Reading a charged helical surface: antibody candidates against a DUF6966 protein

The target is a DUF6966 domain-containing protein from Nocardioidaceae, and the binder is an antibody Fv with a heavy chain (HC) and a light chain (LC). Nobody has made or tested any of these molecules: the structures are computed, and so is every verdict on binding.

Target: MQEREADERYDRLMVDLKSTCKLLMRYGERHWSDWMDSVRREIEAHDAHGLTRLLQAYGGMGSFNDVYLHPPDAQGGRATESRDNDLLEELRSQIWADATALLKALDRDA

Starting design: VH: QVQLVQSGAEVKKPGASVKVSCKASGYTFTFPRFHWVRQAPGQGLEWMGEIKLENGDTNYNEKFNTRVTMTRDTSTSTVYMELSSLRSEDTAVYYCVLEERLGDVYVMGYWGQGTTVTVSS VL: DIQLTQSPSFLSASVGDRVTITCSASTSSDDLEWYQQKPGKAPKLLIYTVDSLHSGVPSRFSGSGSGTEFTLTISSLQPEDFATYYCHQAGGDTFTFGQGTKLEIK

Predicted structure:
């Protein structure tokens, strides 16, 4: 992985994790928001354990991949619910791709 | 680079229908969403509705709900807006808009060149 | 049923002036956007989420506000800034533009 590509992936990952935390909190998903913020802080501190921990969220029953955002108001718009769940899917897909690539790059250098 | 290319200008008589197309390219979004926004001469911007490319789900402005139909062709990344029972006040430029993701929100970031529809007897 | 009211509807100013355009919303929001439109062109996003500058937009543009009251400020007008400006409330099932503010050269 080129140094520029790694920097771009790191920067995007940090922005996307922050965006994910905000989106999750808008729907009261405190557990996953706190969890993602925790791994974001580890990665910001350049702790490779943060990348490993982040990727562990994507496996198993009840994992981050299973999260669906339910509007707190039953009269919340159907388009809004669809839009925000699509946003969450795009964020978690991009986060997985960037974290995976960064972790692979660290393993090659080790 | 995202590009939205709309079909050419149309001249219609009252009571007719018009169908405007918008072909998108250069996007990487998994769930592209399109809006149609129109602007009558000398007037402001008016949102008409939205369509999700993947499944064709729509959300229309109630003002147009009985007259507008939005459709799509996923194989060509093209969306369509059809407006029926045209009136002279439907004379406008019709813009196709693709949503852009910025952090934790979507915005109207990518606009087509506009399609002029003139309704006159 | 969201309504956005801009003030003023029309503004005449000189190059180098500082101008402020306001947008009053019927519903509280933190997703207020500002768009610029030049004659014969599609609108262009300037500001999103009240105060975030879109990529490529000059730093003389800034947004502020909260609740139902929002402002767009241009700190030193340039010749290319004479245009019509629209606020927009994004999100939900309803999408609404303000009526526009036409900024003309004095």
């Amino acid at each position: 992985m080129q140094e520029r590509e790694a920097d771009e992936r790191y920067d995007r990952l940090m922005v996307d994790l922050k965006s994910t935390c905000k989106l999750l909190m808008r729907y009261g998903e405190r557990h996953w928001s706190d969890w993602m913020d925790s791994v974001r802080r580890e990665i910001e501190a350049h702790d490779a354990h943060g990348l490993t921990r982040l990727l562990q969220a994507y496996g198993g029953m009840g994992s981050f991949n299973d999260v669906y955002l339910h509007p707190p108001d039953a009269q919340g718009g159907r388009a809004t619910e669809s839009r925000d769940n699509d946003l969450l899917e795009e964020l978690r897909s991009q986060i997985w791709a960037d974290a995976t690539a960064l972790l692979k790059a660290l393993d090659r250098d080790a | 680079q995202v590009q939205l290319v709309q079909s050419g200008a149309e001249v219609k008589k009252p009571g007719a229908s018009v169908k405007v197309s918008c072909k998108a390219s250069g996007y990487t979004f998994t769930f592209p969403r399109f809006h149609w926004v129109r602007q009558a001469p000398g007037q402001g911007l008016e949102w008409m509705g939205e369509i999700k490319l993947e499944n064709g789900d729509t959300n229309y402005n109630e003002k147009f709900n009985t007259r507008v139909t939005m459709t799509r062709d996923t194989s060509t990344s093209t969306v369509y807006m059809e407006l029926s029972s045209l009136r002279s006040e439907d004379t406008a430029v019709y813009y196709c808009v693709l949503e852009e993701r910025l952090g934790d929100v979507y915005v109207m970031g990518y606009w087509g060149q506009g399609t002029t529809v003139t309704v006159s007897s | 049923d969201i309504q956005l009211t801009q003030s003023p509807s029309f503004l005449s100013a000189s190059v180098g002036d500082r101008v402020t355009i306001t947008c009053s919303a019927s519903t509280s929001s933190d997703d207020l956007e500002w768009y610029q439109q030049k004659p014969g062109k599609a609108p262009k996003l300037l500001i999103y989420t009240v105060d975030s500058l879109h990529s490529g937009v000059p730093s003389r543009f800034s947004g502020s506000g909260s609740g139902t009251e929002f402002t767009l400020t241009i700190s030193s007008l340039q010749p290319e800034d004479f245009a019509t400006y629209y606020c927009h409330q994004a999100g939900g099932d309803t999408f609404t533009f303000g009526q526009g503010t036409k900024l003309e050269i004095k």

Residues are numbered sequentially along each chain, not by an antibody scheme.

The chemical problem is a patchwork of charge. The target's helices present basic R26 and R83 close to acidic D86, E89 and E90, with greasy L23, L87 and L91 in between and a small glycine loop, G76 and G77, at one edge. A binder has to pair with each charge without setting like against like, and still cover the nonpolar ground. In the starting design, HC E50 and E99 form salt bridges with R83, HC R33 and K52 do so with D86, and HC D104 does so with R26. Each candidate below is compared with the working design, the best one so far.

1. Problem: In CDR-H3, HC R101 forms a salt bridge with target D16 and packs on L87 and L91, while HC Y106 packs on R83 and L87 and hydrogen-bonds to E90. LC D30, in CDR-L1, has no steady contact. Evaluate HC R101->I + HC Y106->W + LC D30->R: better binder, worse binder, or equivalent?
Solution: Better binder, by prediction, and it becomes the working design. I101 gives up the salt bridge but packs on L87 and E90. W106 now packs on R83, L87 and E90, and its side chain hydrogen-bonds to the backbone of R83. R30 still has no steady contact. The larger aromatic ring at 106 may help, but the three replacements were not separated.

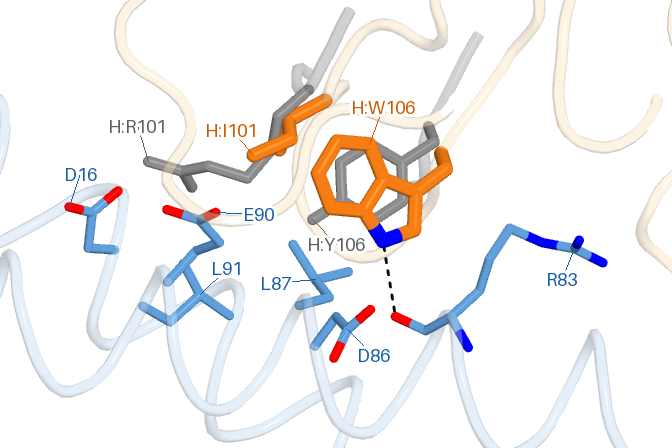
HC Y106->W and HC R101->I near target R83, L87 and E90, with the old side chains in gray, the new ones in orange and the target's residues in blue. These views use one predicted model apiece and draw its polar contacts as dashes; the discussion ignores those that don't recur across predictions.

2. Problem: HC E99, in CDR-H3, forms a salt bridge with R83. LC A90, in CDR-L3, only grazes R83. Would HC E99->L + LC A90->L likely compromise the hold of the binder on the target?
Solution: Unlikely; the predicted hold tightens, and this pair joins the working design. Yet L99 finds no steady partner, and L90 makes only marginal contact with T80 and R83. The gains lie elsewhere: HC N59 and LC D93 now pack on A79, and D93 adds a hydrogen bond to the backbone of T80. Why the pair helps is not clear from its own contacts.

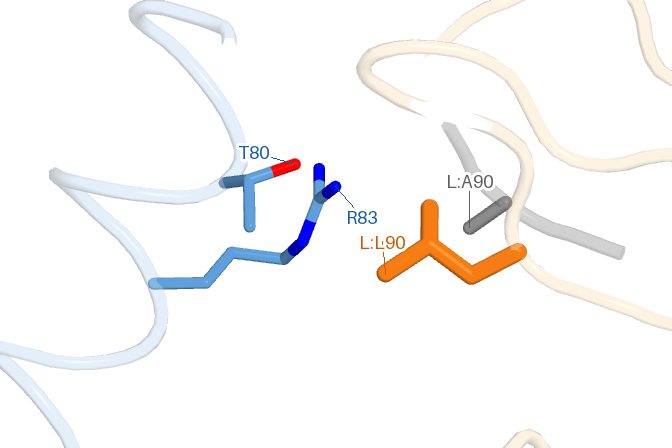
LC A90->L beside target T80 and R83.

3. Problem: HC D104, in CDR-H3, packs on S19, K22 and L23, forms a salt bridge with R26 and also reaches R26 through a backbone hydrogen bond. In CDR-L3, LC L90 lightly touches T80 and R83, and LC F95 packs on R83. Is the HC D104->Y + LC L90->F + LC F95->Y variant predicted to be the better binder here?
Solution: No, predicted comparable, so the working design stands. Y104 keeps the packing but loses both links to R26, while LC D31 picks up a salt bridge there. F90 packs on R83 and Y95 hydrogen-bonds to it, but HC E50 loses its salt bridge with that same arginine. The gains and losses plausibly cancel.

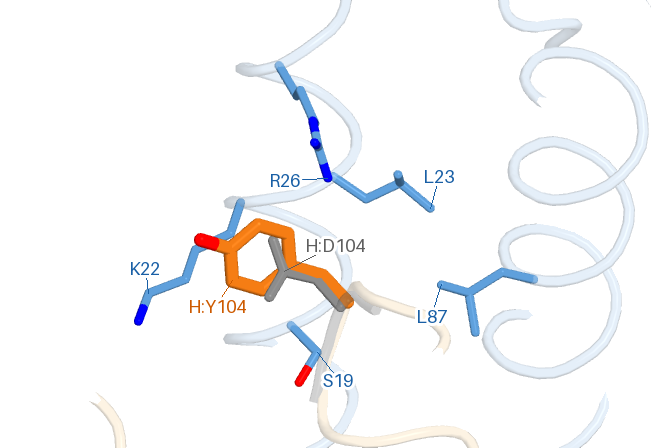
HC D104->Y over target S19, K22, L23 and R26.

4. Problem: HC F31, in CDR-H1, packs on D86, E89 and E90, with a backbone hydrogen bond to E90. HC D104 holds R26 as before, and HC W106 covers R83, D86, L87 and E90. In which direction does HC F31->K + HC D104->Y + HC W106->Y push binding?
Solution: Downward, the model predicts, and the candidate is set aside. K31 gains a salt bridge with D86 but no longer packs on E89 or E90. Y104 keeps its packing and adds R26 to it, without the salt bridge. Y106 packs only on R83 and L87 and loses its hydrogen bond. The shrinking aromatic cover at 31 and 106 is a likely cause, though the trio cannot be split.

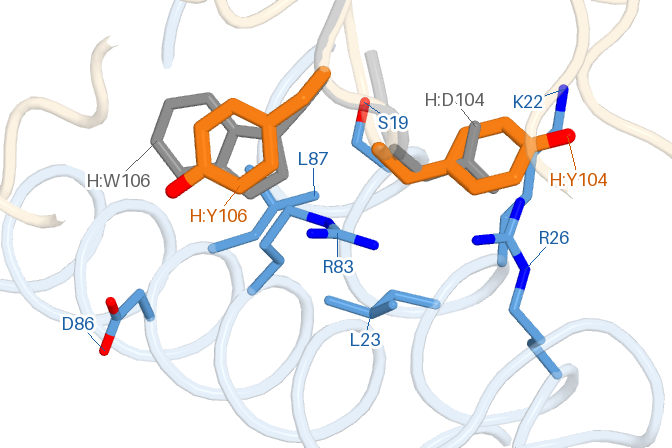
HC D104->Y and HC W106->Y near target K22, R26, R83 and L87.

5. Problem: HC F29, in CDR-H1, makes slight contact with E90. Its neighbor F31 packs on D86, E89 and E90, and D104 pairs with R26. Classify the effect of HC F29->E + HC F31->I + HC D104->R on binding to the target as increased, decreased, or unchanged.
Solution: Decreased, and by a large predicted margin; the working design is kept. E29 still only brushes E90, and I31 loses its packing on E90. R104 packs on K22 alone and sits close to R26, so a salt bridge gives way to two like charges. That repulsion probably contributes, but the share of each replacement is unknown.

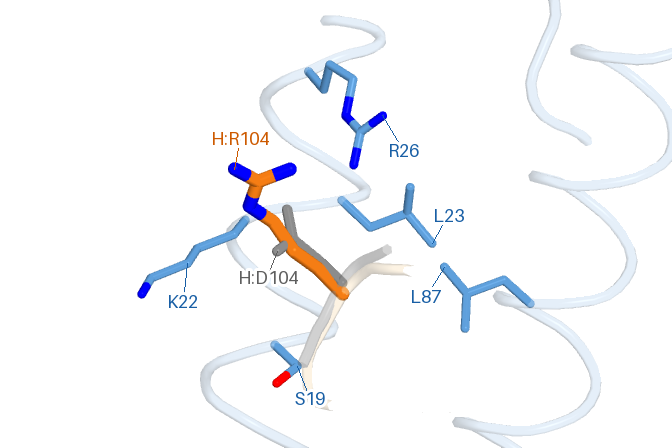
HC D104->R close to target K22 and R26.

6. Problem: HC W106 stands alone this time. It packs on R83, D86, L87 and E90, and its side chain hydrogen-bonds to the backbone of R83. Evaluate HC W106->E: better binder, worse binder, or equivalent?
Solution: Worse binder, and far worse by prediction, so W106 stays. E106 packs only on L87, and its remaining hydrogen bond to R83 comes from its own backbone. With a single replacement, the loss belongs to this position. The likely reason is that a short, charged side chain cannot replace the broad aromatic surface.

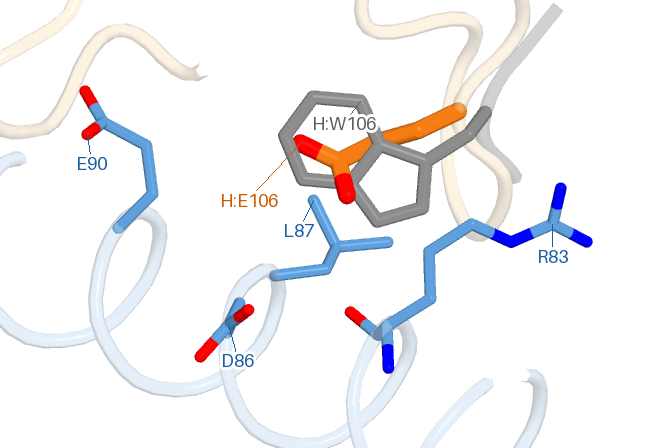
HC W106->E among target R83, D86, L87 and E90.

7. Problem: HC F31 packs on the acidic trio D86, E89 and E90, and HC I101 packs on L87 and E90. Would HC F31->W + HC I101->W likely compromise the hold of the binder on the target?
Solution: Yes, likely compromising it severely, according to the prediction; the working design is unchanged. The model cannot place this candidate on the target with any confidence, so there are no new contacts to interpret. Added bulk at two neighboring spots may be hard to fit, but that is only a guess.

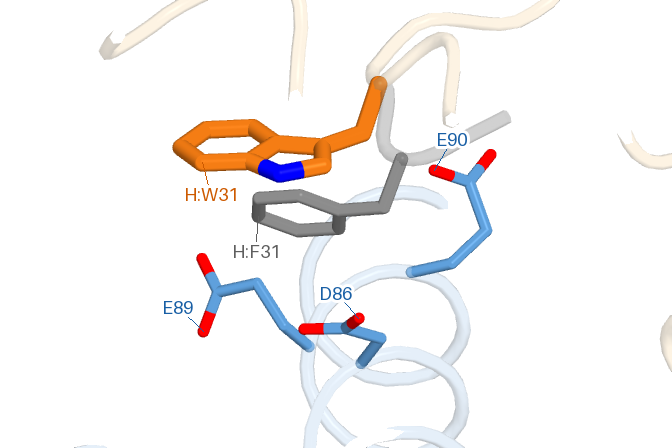
HC F31->W near target D86, E89 and E90.

8. Problem: HC R33, in CDR-H1, forms a salt bridge with D86, hydrogen-bonds to S82 and packs on S82 and R83. HC K52, in CDR-H2, also pairs with D86, and LC G92, in CDR-L3, makes a backbone hydrogen bond to T80. Is the HC R33->K + HC K52->Q + LC G92->A variant predicted to be the better binder here?
Solution: No, predicted far worse, and it is not carried forward. K33 keeps the salt bridge but nothing else, Q52 has no steady contact, and A92 bonds to the backbone of A79 instead. The whole binder shifts, and HC E50 loses its salt bridge with R83. Weaker pairing with D86 may be part of it, but the three changes remain entangled.

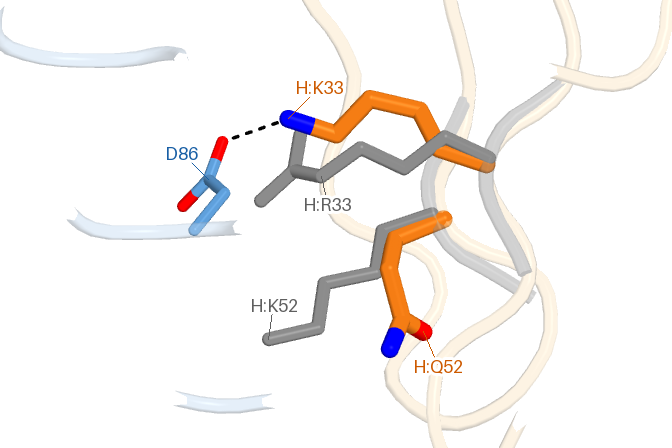
HC R33->K and HC K52->Q around target D86, with the old binder laid onto the new pose.

9. Problem: LC R30 packs on R26 despite their like charges. LC L90 touches T80 and R83 only in passing, and LC F95 packs on R83. In which direction does LC R30->K + LC L90->I + LC F95->M push binding?
Solution: Nowhere; it is predicted to stay put, and so does the working design. K30 and I90 have no steady contacts, while M95 still packs on R83. These light-chain side chains seem to carry little of the predicted hold, provided something nonpolar covers R83 here.

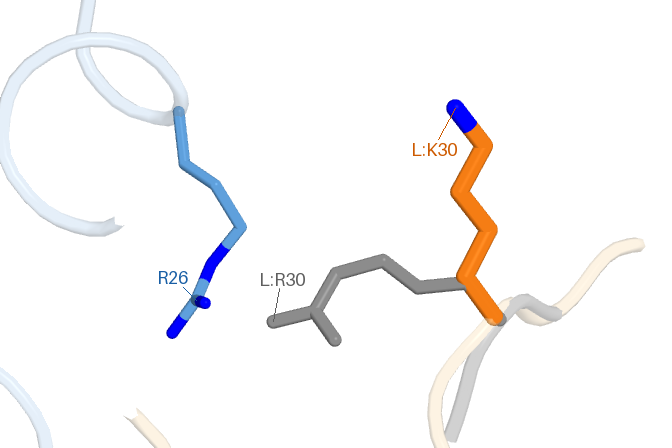
LC R30->K near target R26.

10. Problem: HC R33 bonds to S82 and pairs with D86, but it also lies against R83, another positive charge. Classify the effect of HC R33->Y on binding to the target as increased, decreased, or unchanged.
Solution: Increased, by prediction, and Y33 enters the working design. Y33 hydrogen-bonds to both S82 and D86 and packs on R83 and D86, although W106 loses its packing on D86. As the only replacement, it earns the credit. A neutral aromatic side chain probably suits this spot because it still serves D86 without setting a positive charge against R83.

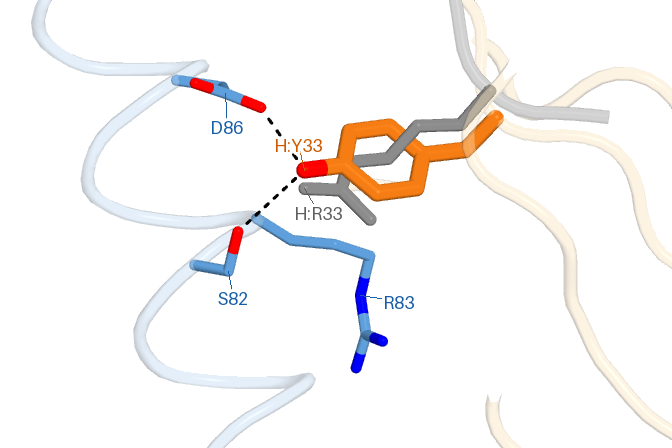
HC R33->Y with target S82, R83 and D86.

11. Problem: HC T30, in CDR-H1, makes a backbone hydrogen bond to E90. K52 pairs with D86, and D104 pairs with R26. Evaluate HC T30->R + HC K52->S + HC D104->R: better binder, worse binder, or equivalent?
Solution: Worse binder, the model expects, and the working design stays. The binder settles in a different pose. R30 packs on Y27 and P72, S52 has no steady contact, and R104 finds a salt bridge with D16 but lies close to R12. Removing the charges that matched D86 and R26 may have undone the original placement, though no single replacement can be blamed.

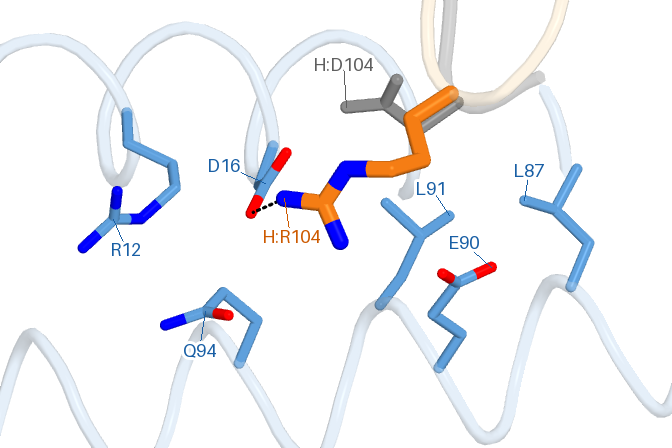
HC D104->R near target R12, D16, L91 and Q94, with the old binder laid onto the new pose.

12. Problem: LC D93, in CDR-L3, packs on G77 and A79 and hydrogen-bonds to T80 and to the backbone of R78, A79 and T80. LC L90 makes glancing contact with T80 and R83. Would LC L90->A + LC D93->L likely compromise the hold of the binder on the target?
Solution: Yes, likely compromising it, by prediction, so neither replacement is kept. A90 has no steady contact, and L93 merely skims G76 and A79. A nonpolar side chain cannot make the hydrogen bonds that aspartate made, which probably matters most, but the pair was not tested apart.

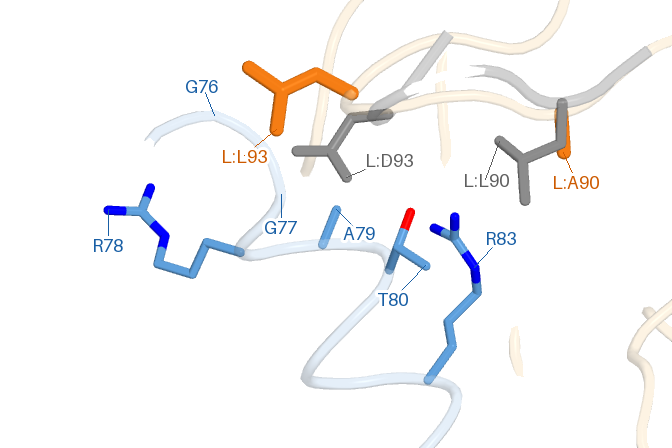
LC D93->L and LC L90->A near target G77, R78, A79 and T80.

13. Problem: HC I101 packs on L87 and E90. HC W106 packs on R83 and L87 and hydrogen-bonds to the backbone of R83. Is the HC I101->Y + HC W106->K variant predicted to be the better binder here?
Solution: No, predicted worse, and the working design holds its place. Y101 and K106 list the same partners as the residues they replace, and Y33 even gains a hydrogen bond to the backbone of S82, while E50 stops packing on R83. The contacts hardly explain the drop. One possibility is that lysine sets a positive charge against R83.

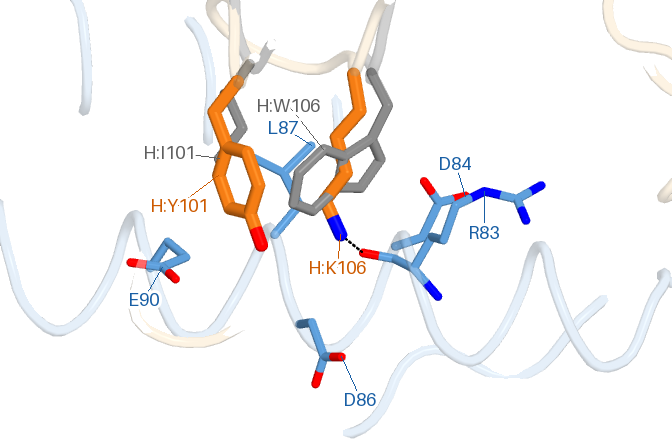
HC I101->Y and HC W106->K near target R83, L87 and E90.

14. Problem: HC D104 forms a salt bridge with R26 and packs on S19, K22 and L23. In which direction does HC D104->Y, on its own, push binding?
Solution: Nowhere; the predicted binding stays level, and D104 is retained. Y104 packs on S19, K22, L23 and R26 but loses the salt bridge and the backbone hydrogen bond. LC D31 then forms a salt bridge with R26. Wider packing and a substitute charge pair plausibly make up for what is lost.

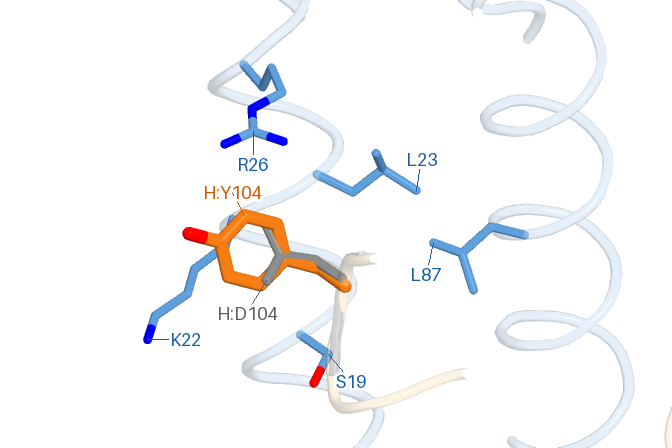
HC D104->Y packed against target S19, K22, L23 and R26.

15. Problem: HC F29 lightly touches E90, and HC L99 lightly touches R83. Classify the effect of HC F29->A + HC L99->Y on binding to the target as increased, decreased, or unchanged.
Solution: Decreased, by prediction, and the working design remains. A29 still grazes E90, Y99 now packs on R83, and W106 regains packing on D86. On paper the contacts improve, so they do not account for the result.

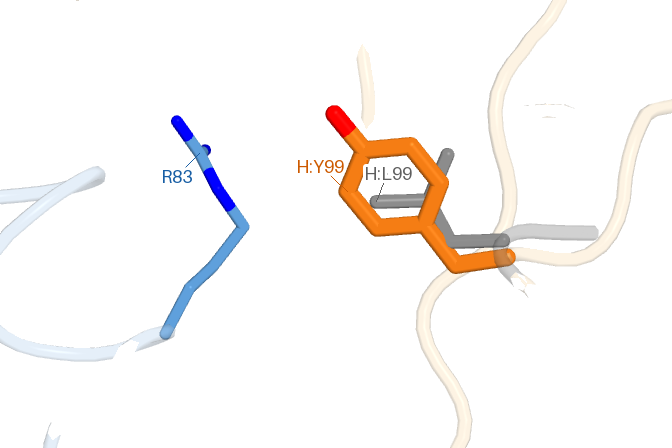
HC L99->Y against target R83.

16. Problem: HC E50, in CDR-H2, packs on R83 and forms a salt bridge with it, and LC F95 packs on the same arginine. Evaluate HC E50->D + LC F95->R: better binder, worse binder, or equivalent?
Solution: Equivalent, as far as the model can tell, and neither replacement is adopted. D50 keeps the salt bridge but not the packing, R95 brings a like charge close to R83, and Y33 loses its hydrogen bond to S82. The surviving salt bridge may be what keeps the candidate level.

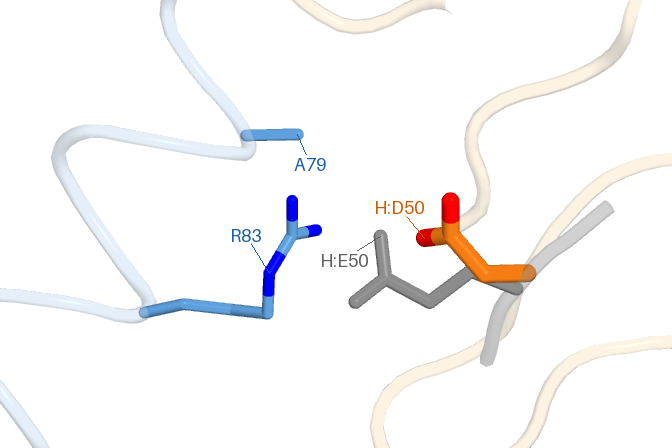
HC E50->D near target A79 and R83.

The best design is therefore the one reached with HC R33->Y, which also carries HC E99->L, R101->I and Y106->W and LC D30->R and A90->L. It is predicted to bind far better than the starting design.

Final design: VH: QVQLVQSGAEVKKPGASVKVSCKASGYTFTFPYFHWVRQAPGQGLEWMGEIKLENGDTNYNEKFNTRVTMTRDTSTSTVYMELSSLRSEDTAVYYCVLLEILGDVWVMGYWGQGTTVTVSS VL: DIQLTQSPSFLSASVGDRVTITCSASTSSRDLEWYQQKPGKAPKLLIYTVDSLHSGVPSRFSGSGSGTEFTLTISSLQPEDFATYYCHQLGGDTFTFGQGTKLEIK

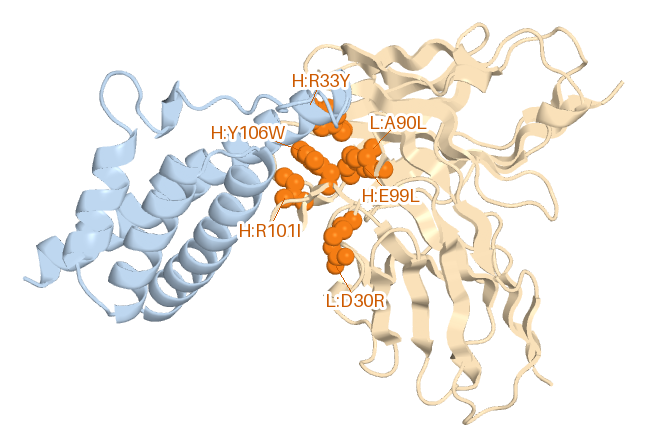
The whole final complex, with the target in pale blue, the binder in pale orange and the side chains that differ from the start as orange spheres.

What does this target want from a binder? The predictions favor an aromatic, mostly uncharged center on the heavy chain. Tyrosine at HC 33 and tryptophan at HC 106 have the clearest support: the first improved the design alone, and glutamate in place of the second badly weakened it alone. Phenylalanine looks best at HC 31, where lysine, isoleucine and tryptophan all appeared in losing candidates, though never by themselves.

Around that center, charges should find their opposites. An acid at HC 50 answers R83, and either glutamate or aspartate seems to serve. Lysine at HC 52 answers D86, and both candidates that removed it did worse, in company with other changes. At HC 104, aspartate and tyrosine come out level, while arginine, near basic R26 in one pose and R12 in another, appeared only in losing combinations. On the light chain, aspartate at 93 is worth keeping for its hydrogen bonds around A79 and T80, with the caveat that its one replacement came paired with another.

Other positions look more forgiving. LC 95 accepted tyrosine, methionine and arginine without a predicted change, and LC 90 accepted phenylalanine and isoleucine, always within combinations. The things to avoid are an acid at HC 106, extra bulk at HC 31 and 101 together, and the assumption that more contacts mean a better binder: HC L99->Y gained packing in a candidate that was still predicted to be worse.